Mutations in an antibody Fv modelled against acylphosphatase

The target is acylphosphatase from Beijerinckiaceae: MTGAKWIVRVRIGGRVQGVGFRAWTEKEANARGIEGWVRNRSNGEVEALFAGPRDAVEALCAACWRGPAHAWVESVEIVEADAATLGGRSVGSGFRQIATI

The starting Fv, numbered sequentially along each chain, is: VH: EVQLQESGPSLVKPSQTLSLTCSVTGDSITKHQYSWIRKFPGNKLEYMGYIIGLGFTIYHPSLKSRISITRDTSKNQYYLQLNSVTTEDTATYYCASLPNGVWGAGTTVTVSS VL: DIVLTQSPATLSVTPGDSVSLSCRASQSVGSKLHWYQQKSHESPRLLIKYASSLQSGIPSRFSGSGSGTDFTLSINSVETEDFGMYFCQQLYGVLETFGGGTKLEIK

Co-folded model of the target and the binder:
Amino acid sequence: MTGAKWIVRVRIGGRVQGVGFRAWTEKEANARGIEGWVRNRSNGEVEALFAGPRDAVEALCAACWRGPAHAWVESVEIVEADAATLGGRSVGSGFRQIATI
Amino acid sequence: EVQLQESGPSLVKPSQTLSLTCSVTGDSITKHQYSWIRKFPGNKLEYMGYIIGLGFTIYHPSLKSRISITRDTSKNQYYLQLNSVTTEDTATYYCASLPNGVWGAGTTVTVSS
Amino acid sequence: DIVLTQSPATLSVTPGDSVSLSCRASQSVGSKLHWYQQKSHESPRLLIKYASSLQSGIPSRFSGSGSGTDFTLSINSVETEDFGMYFCQQLYGVLETFGGGTKLEIK
């Protein structure tokens, strides 16, 4: 429909670290043409930024409720983000894993 | 502490729209997958669909042409609309926070002339 | 379209018996399978998460096992409050589905 990218920040809670979640997210995002990043948080969550067509971003968010085979997802919190806060200049370099914070 | 409660009519005529509300207390509806599930006479459960995040929905394919799940985050409520009902839509309707296993008490809806 | 087949459809037992309920998936769901109990006039109650993890507040006589396509809910020494319907649910697919249920009833 529109070519505009939709940008969301996603926080995933549960048994989601140490189960291959970041690698799984990278694979799924690349398969869907979604740009952004994924990282672990020190509080035990996985955090991601997804930028892409709305339908693709929504599908990836739904897939995060499943996660990789060994994940036990208990929450997926999604907030809309804008290009100014997420560095629209850095969006466009694919999807990657980034450092834990 | 998270509680879900269904509300809406108990009787709907064929060809009309069934509309139900789920009121959620004790947590924000943006944190979890919020679902509508129904149990038919004979104890068969059907997962109708769910809403997540900023309003993204997934629907059972057999219902896709006539189901709508929406929400109002300021009221912490989400809604079911099922259009063009028939007597085969008679069921107990549940709202649920899944996969975390929190369900409402259910509301029985009869579709009859 | 992941179909869950529960067997038996009805299981008649005496309190104190130990029982096993089966759920088979039409394709692998890994460990993404939950078990629910539903008694008459009540909403479903989550018993087992992710095939084998006992939900908080559920008696230890309940346990789950299996992965892939074959799953079992076990009840060690059935109590009178355990009679009712038992459903499995898969969470592997984008759309979750339920099994047809097993009725656990008094002999």

The structures and outcomes below are all predictions from a model, and none has been checked by experiment.

1. Heavy Leu98Val in CDR-H3, with light Tyr50Trp in CDR-L2, ranks about level with the starting design, which remains the incumbent. Either residue at heavy 98 only grazes target Trp65. Light Trp50 still lies against target Trp72, but the tyrosine's hydrogen bond to the target Val73 backbone goes, as does the contact of light Ser53 with Trp72. Keeping an aromatic ring here may be enough.

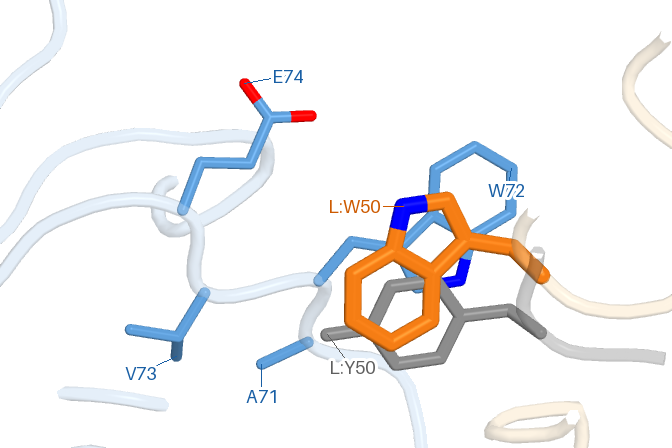
Light Tyr50Trp beside target Trp72 and Val73, with the old side chain gray, the new one orange and the target's residues blue. Throughout, dashed lines are the polar contacts of just the one model drawn; the description keeps to bonds found in a majority of the models.

2. Heavy Tyr50Gly in CDR-H2 and light Glu96Tyr in CDR-L3 leave the ranking essentially unchanged, and neither is kept. The heavy tyrosine had little contact to lose. More surprisingly, light 96 gives up its salt bridge to target Arg66 at no net cost. Heavy Phe56 gains a contact with target Ile78, which may compensate.

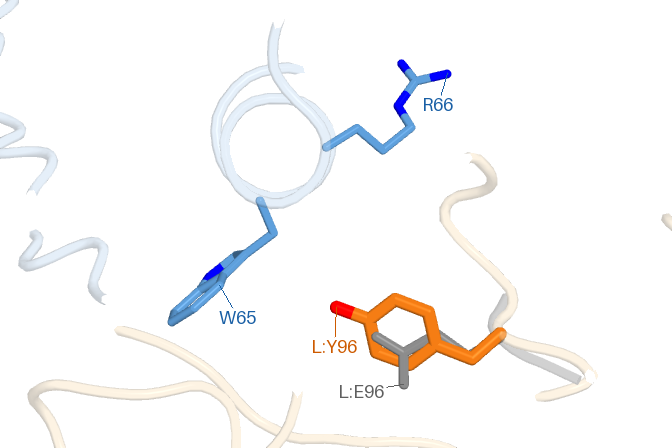
Light Glu96Tyr near target Trp65 and Arg66.

3. The next candidate combines heavy Gly53Lys with light Lys32Arg, Tyr50Ser and Leu91Ile, and ranks far worse. The model cannot place it reliably, so only the old contacts can guide us. Light Lys32, in CDR-L1, donates hydrogen bonds to the backbone of target Arg66, Pro68 and Ala71, an arrangement that arginine's broader tip may not fit. Losing the light Tyr50 ring from target Trp72 could also contribute.

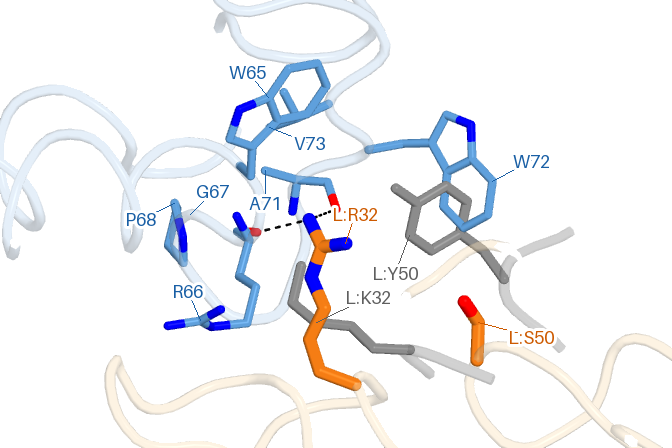
Light Lys32Arg and Tyr50Ser beside target residues Trp65 to Pro68 and Ala71 to Val73.

4. Light Gly30Tyr and Glu96Asp rank better, and this candidate becomes the incumbent. The glycine in CDR-L1 made no lasting contact, whereas the tyrosine rests against Ala69 in a target loop. The shorter Asp96 preserves the salt bridge to target Arg66. The added surface is a plausible source of the gain, although the two mutations are not separated.

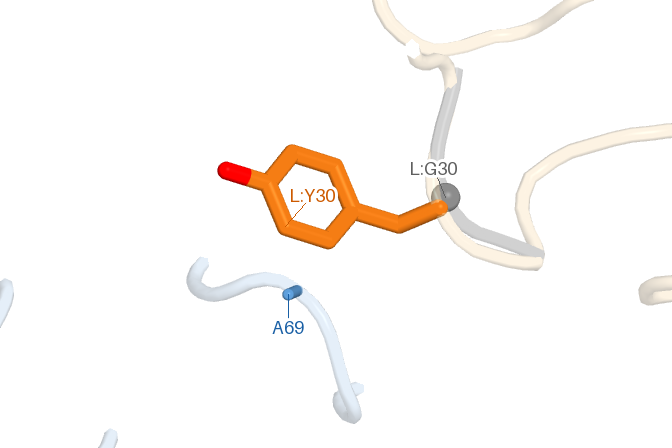
Light Gly30Tyr next to target Ala69.

5. Heavy Ile52Arg, Leu54Ile and Phe56Asp, together with light Ser53Asp, are strongly disfavored by the calculation. No dependable complex emerges. In the incumbent, these CDR-H2 residues cover target helix residues Glu58, Cys61, Ala62 and Trp65, along with Trp6 and Ile78 to Glu80 on the strands. Putting charges on this largely nonpolar patch is probably costly, and heavy Asp56 could also repel target Glu58.

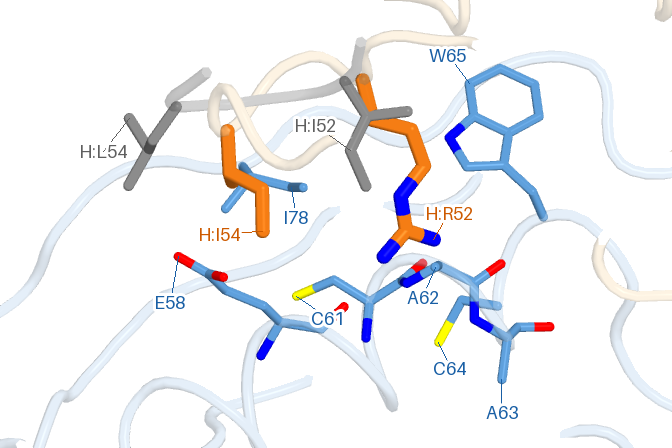
Heavy Ile52Arg and Leu54Ile, laid onto the incumbent's pose, near target Cys61, Ala62, Trp65 and Ile78.

6. With heavy Tyr50Gly and Ile52Ala plus light Leu91Gln and Asp96Glu, the candidate ranks much worse. Heavy Ala52 barely reaches target Trp65, where isoleucine also covered Cys61 and Ala62. Heavy Gly50 leaves target Ala62, heavy His32 loses Trp65, and light Glu96 makes no salt bridge. Since candidate 2 tolerated both heavy Gly50 and the loss of that bridge, I suspect the truncation at heavy 52, perhaps compounded by the neighboring glycine.

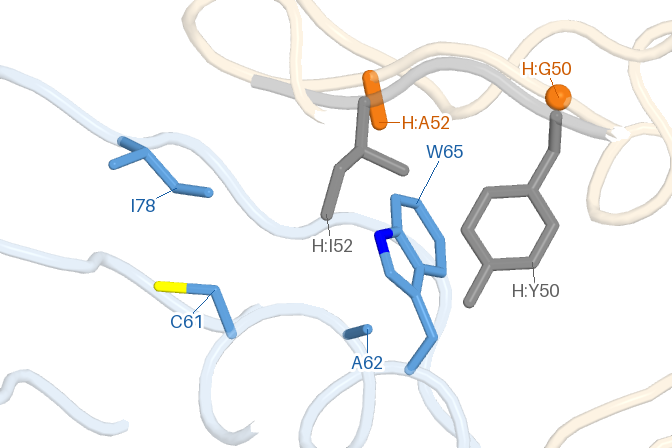
Heavy Ile52Ala and Tyr50Gly near target Cys61, Ala62, Trp65 and Ile78.

7. Heavy Tyr50Trp accompanies light Lys32Leu, Tyr50Asp and Gly93Trp, and the calculation heavily disfavors the set. The binding mode is too uncertain to read. Leucine's side chain cannot replace the hydrogen bonds from light Lys32, and aspartate offers target Trp72 no ring. Tryptophan might also crowd light 93, whose backbone bonds to target Arg66. Any of these could be responsible.

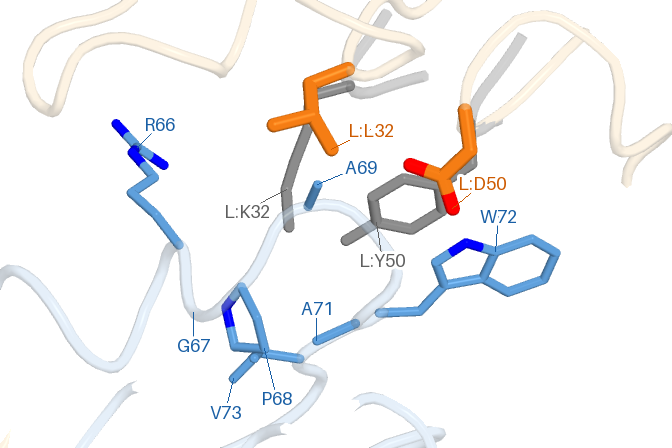
Light Lys32Leu and Tyr50Asp, superposed on the incumbent's pose, beside target Arg66 to Ala69 and Trp72.

8. Pairing heavy Lys31Met in CDR-H1 with light Tyr50Ser gives a candidate that ranks worse. Methionine stays against target Glu77, but the main-chain hydrogen bond to Val76 on that strand disappears, along with a positive charge beside the glutamate. Light Ser50 still touches target Trp72, while light Ser53 loses it and heavy Pro99 and light His34 pick it up. The rearranged contacts apparently do not make up for the losses.

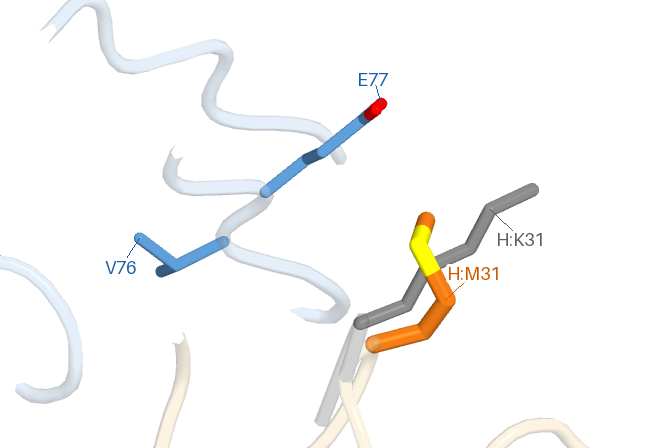
Heavy Lys31Met beside target Val76 and Glu77.

9. Heavy Lys31Gly with light Ser31Gln, Gly93Ser and Leu95Gly is disfavored. Heavy Gly31 only skims the target, losing the main-chain bond to Val76, and heavy His32 comes off target Trp65. Light Gln31 adds a hydrogen bond to the target Ala69 backbone, and the contacts at light 93 and 95 hardly change. Both replacements of heavy Lys31 so far lose the strand bond, suggesting that the lysine helps position CDR-H1.

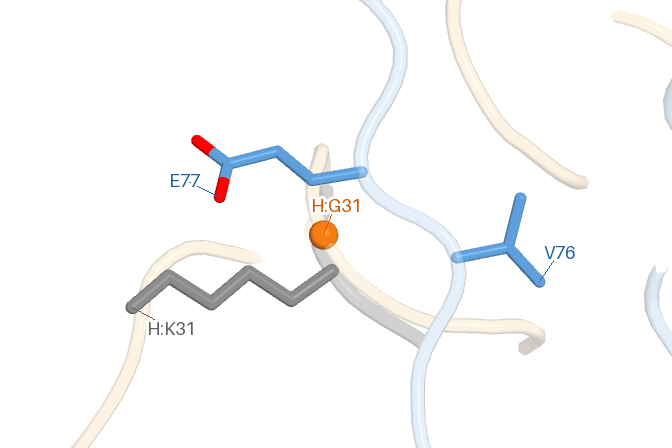
Heavy Lys31Gly beside target Val76 and Glu77.

10. The calculation favors heavy Gln33Leu with light Ser31Glu, and both pass into a new incumbent. Heavy Leu33 meets target Trp65 as the glutamine did, but with a wholly nonpolar side chain suited to the indole face. Light Ser31 only brushed target Trp72, whereas the glutamate lies against it, hydrogen-bonds to it and to His70, and forms a salt bridge with target Arg15. Either mutation could account for the improvement.

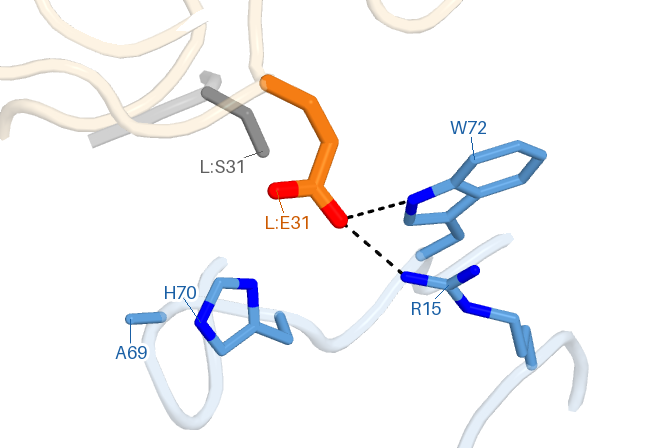
Light Ser31Glu among target Arg15, His70 and Trp72.

11. Heavy Tyr50Ile and light Lys32Tyr together rank far below the incumbent. The model finds no placement it trusts. Heavy Tyr50 has only a marginal contact with target Ala62, while light Lys32 lies against target Ala69 and bonds to the surrounding backbone. That makes the lysine the more obvious loss, although isoleucine could also disturb the Fv's own structure.

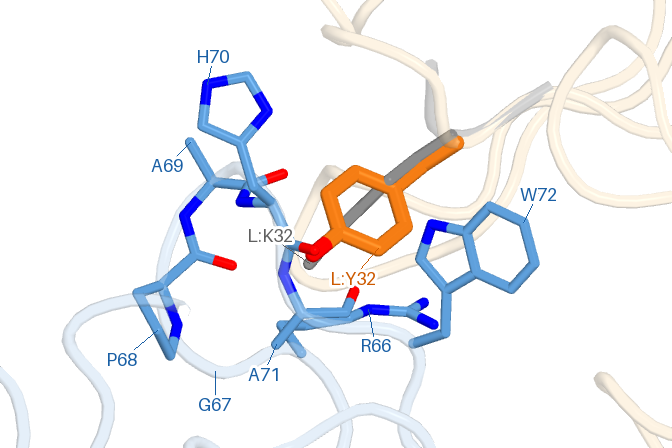
Light Lys32Tyr, laid onto the incumbent's pose, beside target residues Arg66 to Trp72.

12. A candidate carrying heavy Thr30Ile and light Tyr50Ser ranks worse. Heavy 30 stays peripheral, just reaching target Val76 and Glu77. Around light Ser50 the contacts reorganize: light His34 and Leu91 meet target Trp72, and light Lys49 pairs with target Glu74. However, light Ser53 loses Trp72, and light Glu31 loses its bonds to both Trp72 and Arg15. As in candidate 8, removing the ring seems to unsettle the tryptophan's surroundings.

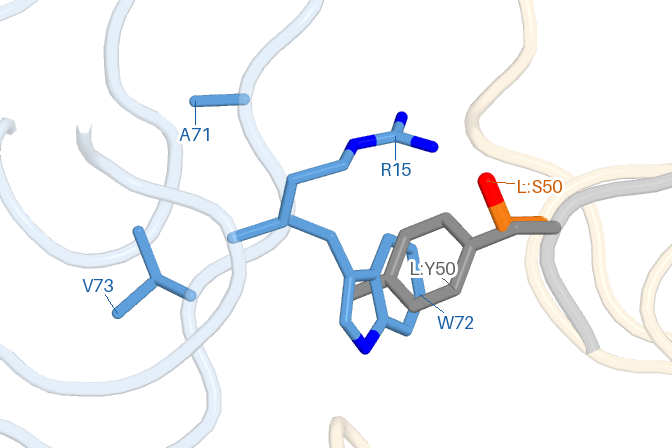
Light Tyr50Ser with target Arg15, Trp72 and Val73.

13. Heavy Phe56Tyr with light Lys32Tyr is disfavored by the calculation. Light Tyr32 bonds to the backbone of target Pro68, His70 and Ala71 but no longer Arg66, and light Gly93 and Val94 lose their bonds to Arg66 too. Heavy Tyr56 keeps target Glu58 but trades Trp6, Cys61 and Ile78 for Ala59 and Ala62, while heavy Ile52 comes off Trp65. The Fv appears to shift, and new contacts from heavy Leu54 and Asn100 do not compensate.

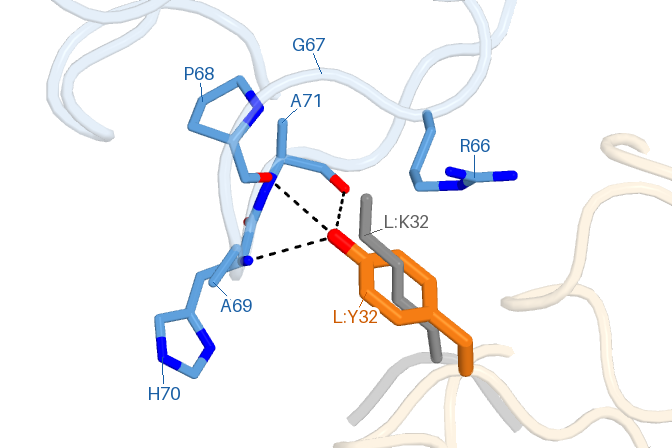
Light Lys32Tyr against target residues Arg66 to Ala71.

14. Heavy Tyr50Trp and light Tyr50Pro rank worse than the incumbent. The heavy tryptophan makes fuller contact with target Ala62, and the proline still touches target Trp72. Yet light Ser53 again loses Trp72, and light Glu31 loses its hydrogen bonds to target His70 and Trp72. Proline, like serine, appears too small to stand in for an aromatic side chain.

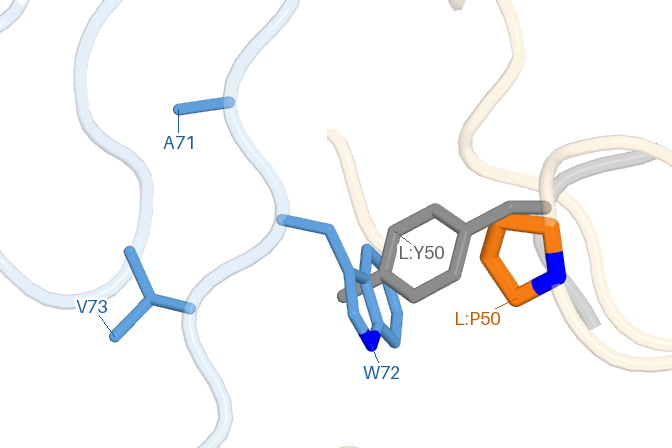
Light Tyr50Pro beside target Ala71, Trp72 and Val73.

15. Light Glu31Ser and Leu91Ser make no appreciable difference to the ranking, so the incumbent stays. Ser31 gives up the salt bridge to target Arg15 and the hydrogen bonds to His70 and Trp72, while position 91 remains at the fringe of target Arg66. Those polar contacts may be worth less than they look, hinting that heavy Leu33 mattered more in candidate 10, unless light Ser91 is offsetting a loss.

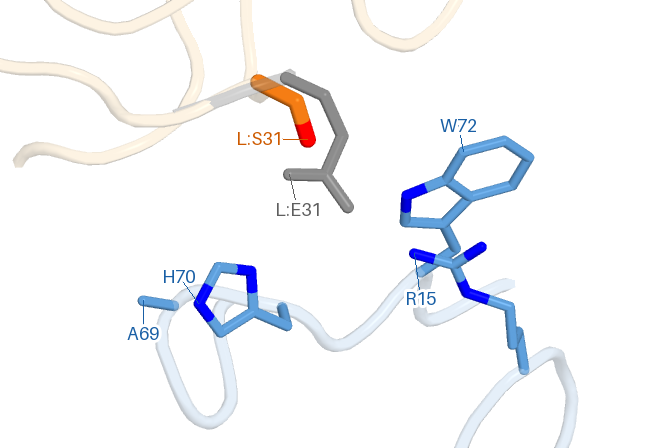
Light Glu31Ser near target Arg15, His70 and Trp72.

16. The calculation neither favors nor disfavors heavy Pro99Val with light Leu91Val, and neither is carried forward. Heavy Val99, in CDR-H3, retains the proline's contact with target Trp65 and extends to Glu74. Light Val91 makes a backbone hydrogen bond to target Arg66. The contacts do not explain why these additions bring no gain.

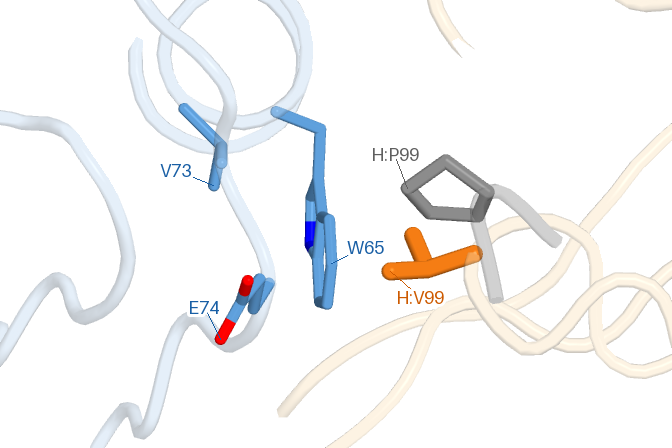
Heavy Pro99Val beside target Trp65, Val73 and Glu74.

17. Heavy His32Asn and Ile52Phe, combined with light Leu91Ser and Val94Ile, rank better, and all four enter the incumbent. Heavy Phe52 keeps target Cys61, Ala62 and Trp65 and also reaches Ile78, spanning helix and strand. Light Ile94 retains its backbone bond to target Arg66 and adds contact with Ala62. Heavy Asn32 gives up the histidine's hold on target Glu74 and Ser75, and light Ser91 stays peripheral. Fuller nonpolar coverage is the likely benefit, though no mutation is isolated.

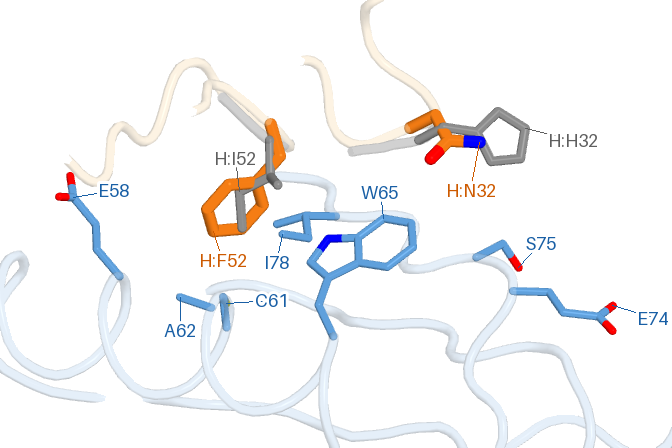
Heavy Ile52Phe and His32Asn with target Cys61, Ala62, Trp65, Glu74, Ser75 and Ile78.

18. Heavy Phe56Asp with light Lys32Pro ranks far worse. The model yields no credible arrangement of the complex. Aspartate would replace a ring nestled among target Trp6, Glu58, Cys61 and Ile78 with a charge like that of Glu58. Proline cannot donate the lysine's hydrogen bonds to the target Arg66 and Pro68 backbone. Either change could plausibly undo its side of the interface.

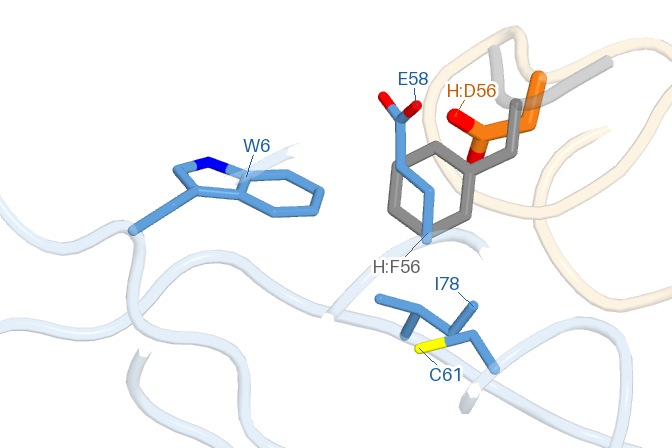
Heavy Phe56Asp among target Trp6, Glu58, Cys61 and Ile78.

The best design overall is candidate 17, which ranks far better than the start and has a confidently predicted interface. It carries heavy His32Asn, Gln33Leu and Ile52Phe, and light Gly30Tyr, Ser31Glu, Leu91Ser, Val94Ile and Glu96Asp.

Its sequence is: VH: EVQLQESGPSLVKPSQTLSLTCSVTGDSITKNLYSWIRKFPGNKLEYMGYIFGLGFTIYHPSLKSRISITRDTSKNQYYLQLNSVTTEDTATYYCASLPNGVWGAGTTVTVSS VL: DIVLTQSPATLSVTPGDSVSLSCRASQSVYEKLHWYQQKSHESPRLLIKYASSLQSGIPSRFSGSGSGTDFTLSINSVETEDFGMYFCQQSYGILDTFGGGTKLEIK

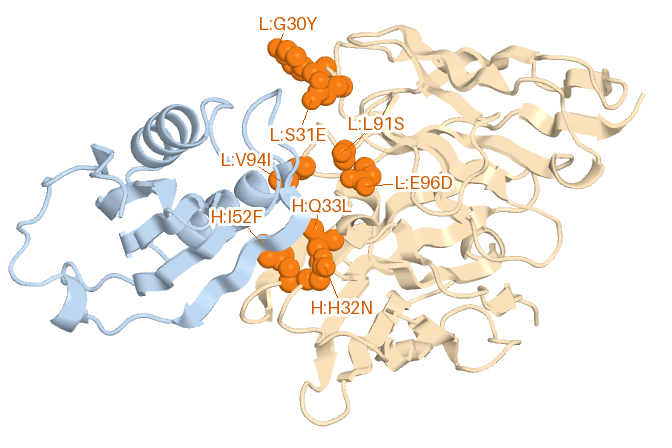
The whole final complex, with the target pale blue, the binder pale orange and the side chains that differ from the start as orange spheres.

Against this target, the predictions favor generous nonpolar cover over helix residues Cys61, Ala62 and Trp65 and strand residues Trp6 and Ile78. Heavy Leu33, Phe52, Leu54, Phe56 and Pro99 supply it, with heavy Ile58 and light Ile94 helping at Ala62. Along the target loop, they favor lysine at light 32 to bond to the backbone, an aromatic residue at light 50 against Trp72, and tyrosine at light 30 against Ala69.

The backbone of light 93 and 94 holds target Arg66. The salt bridges from light Asp96 to Arg66 and light Glu31 to Arg15 suit the target's charges, but candidates lacking a bridge at either position can hold their rank. The changes to avoid, all judged in combination with others, are charges at heavy 52 or 56, alanine at heavy 52, small residues at light 50, and replacement of light Lys32 or heavy Lys31.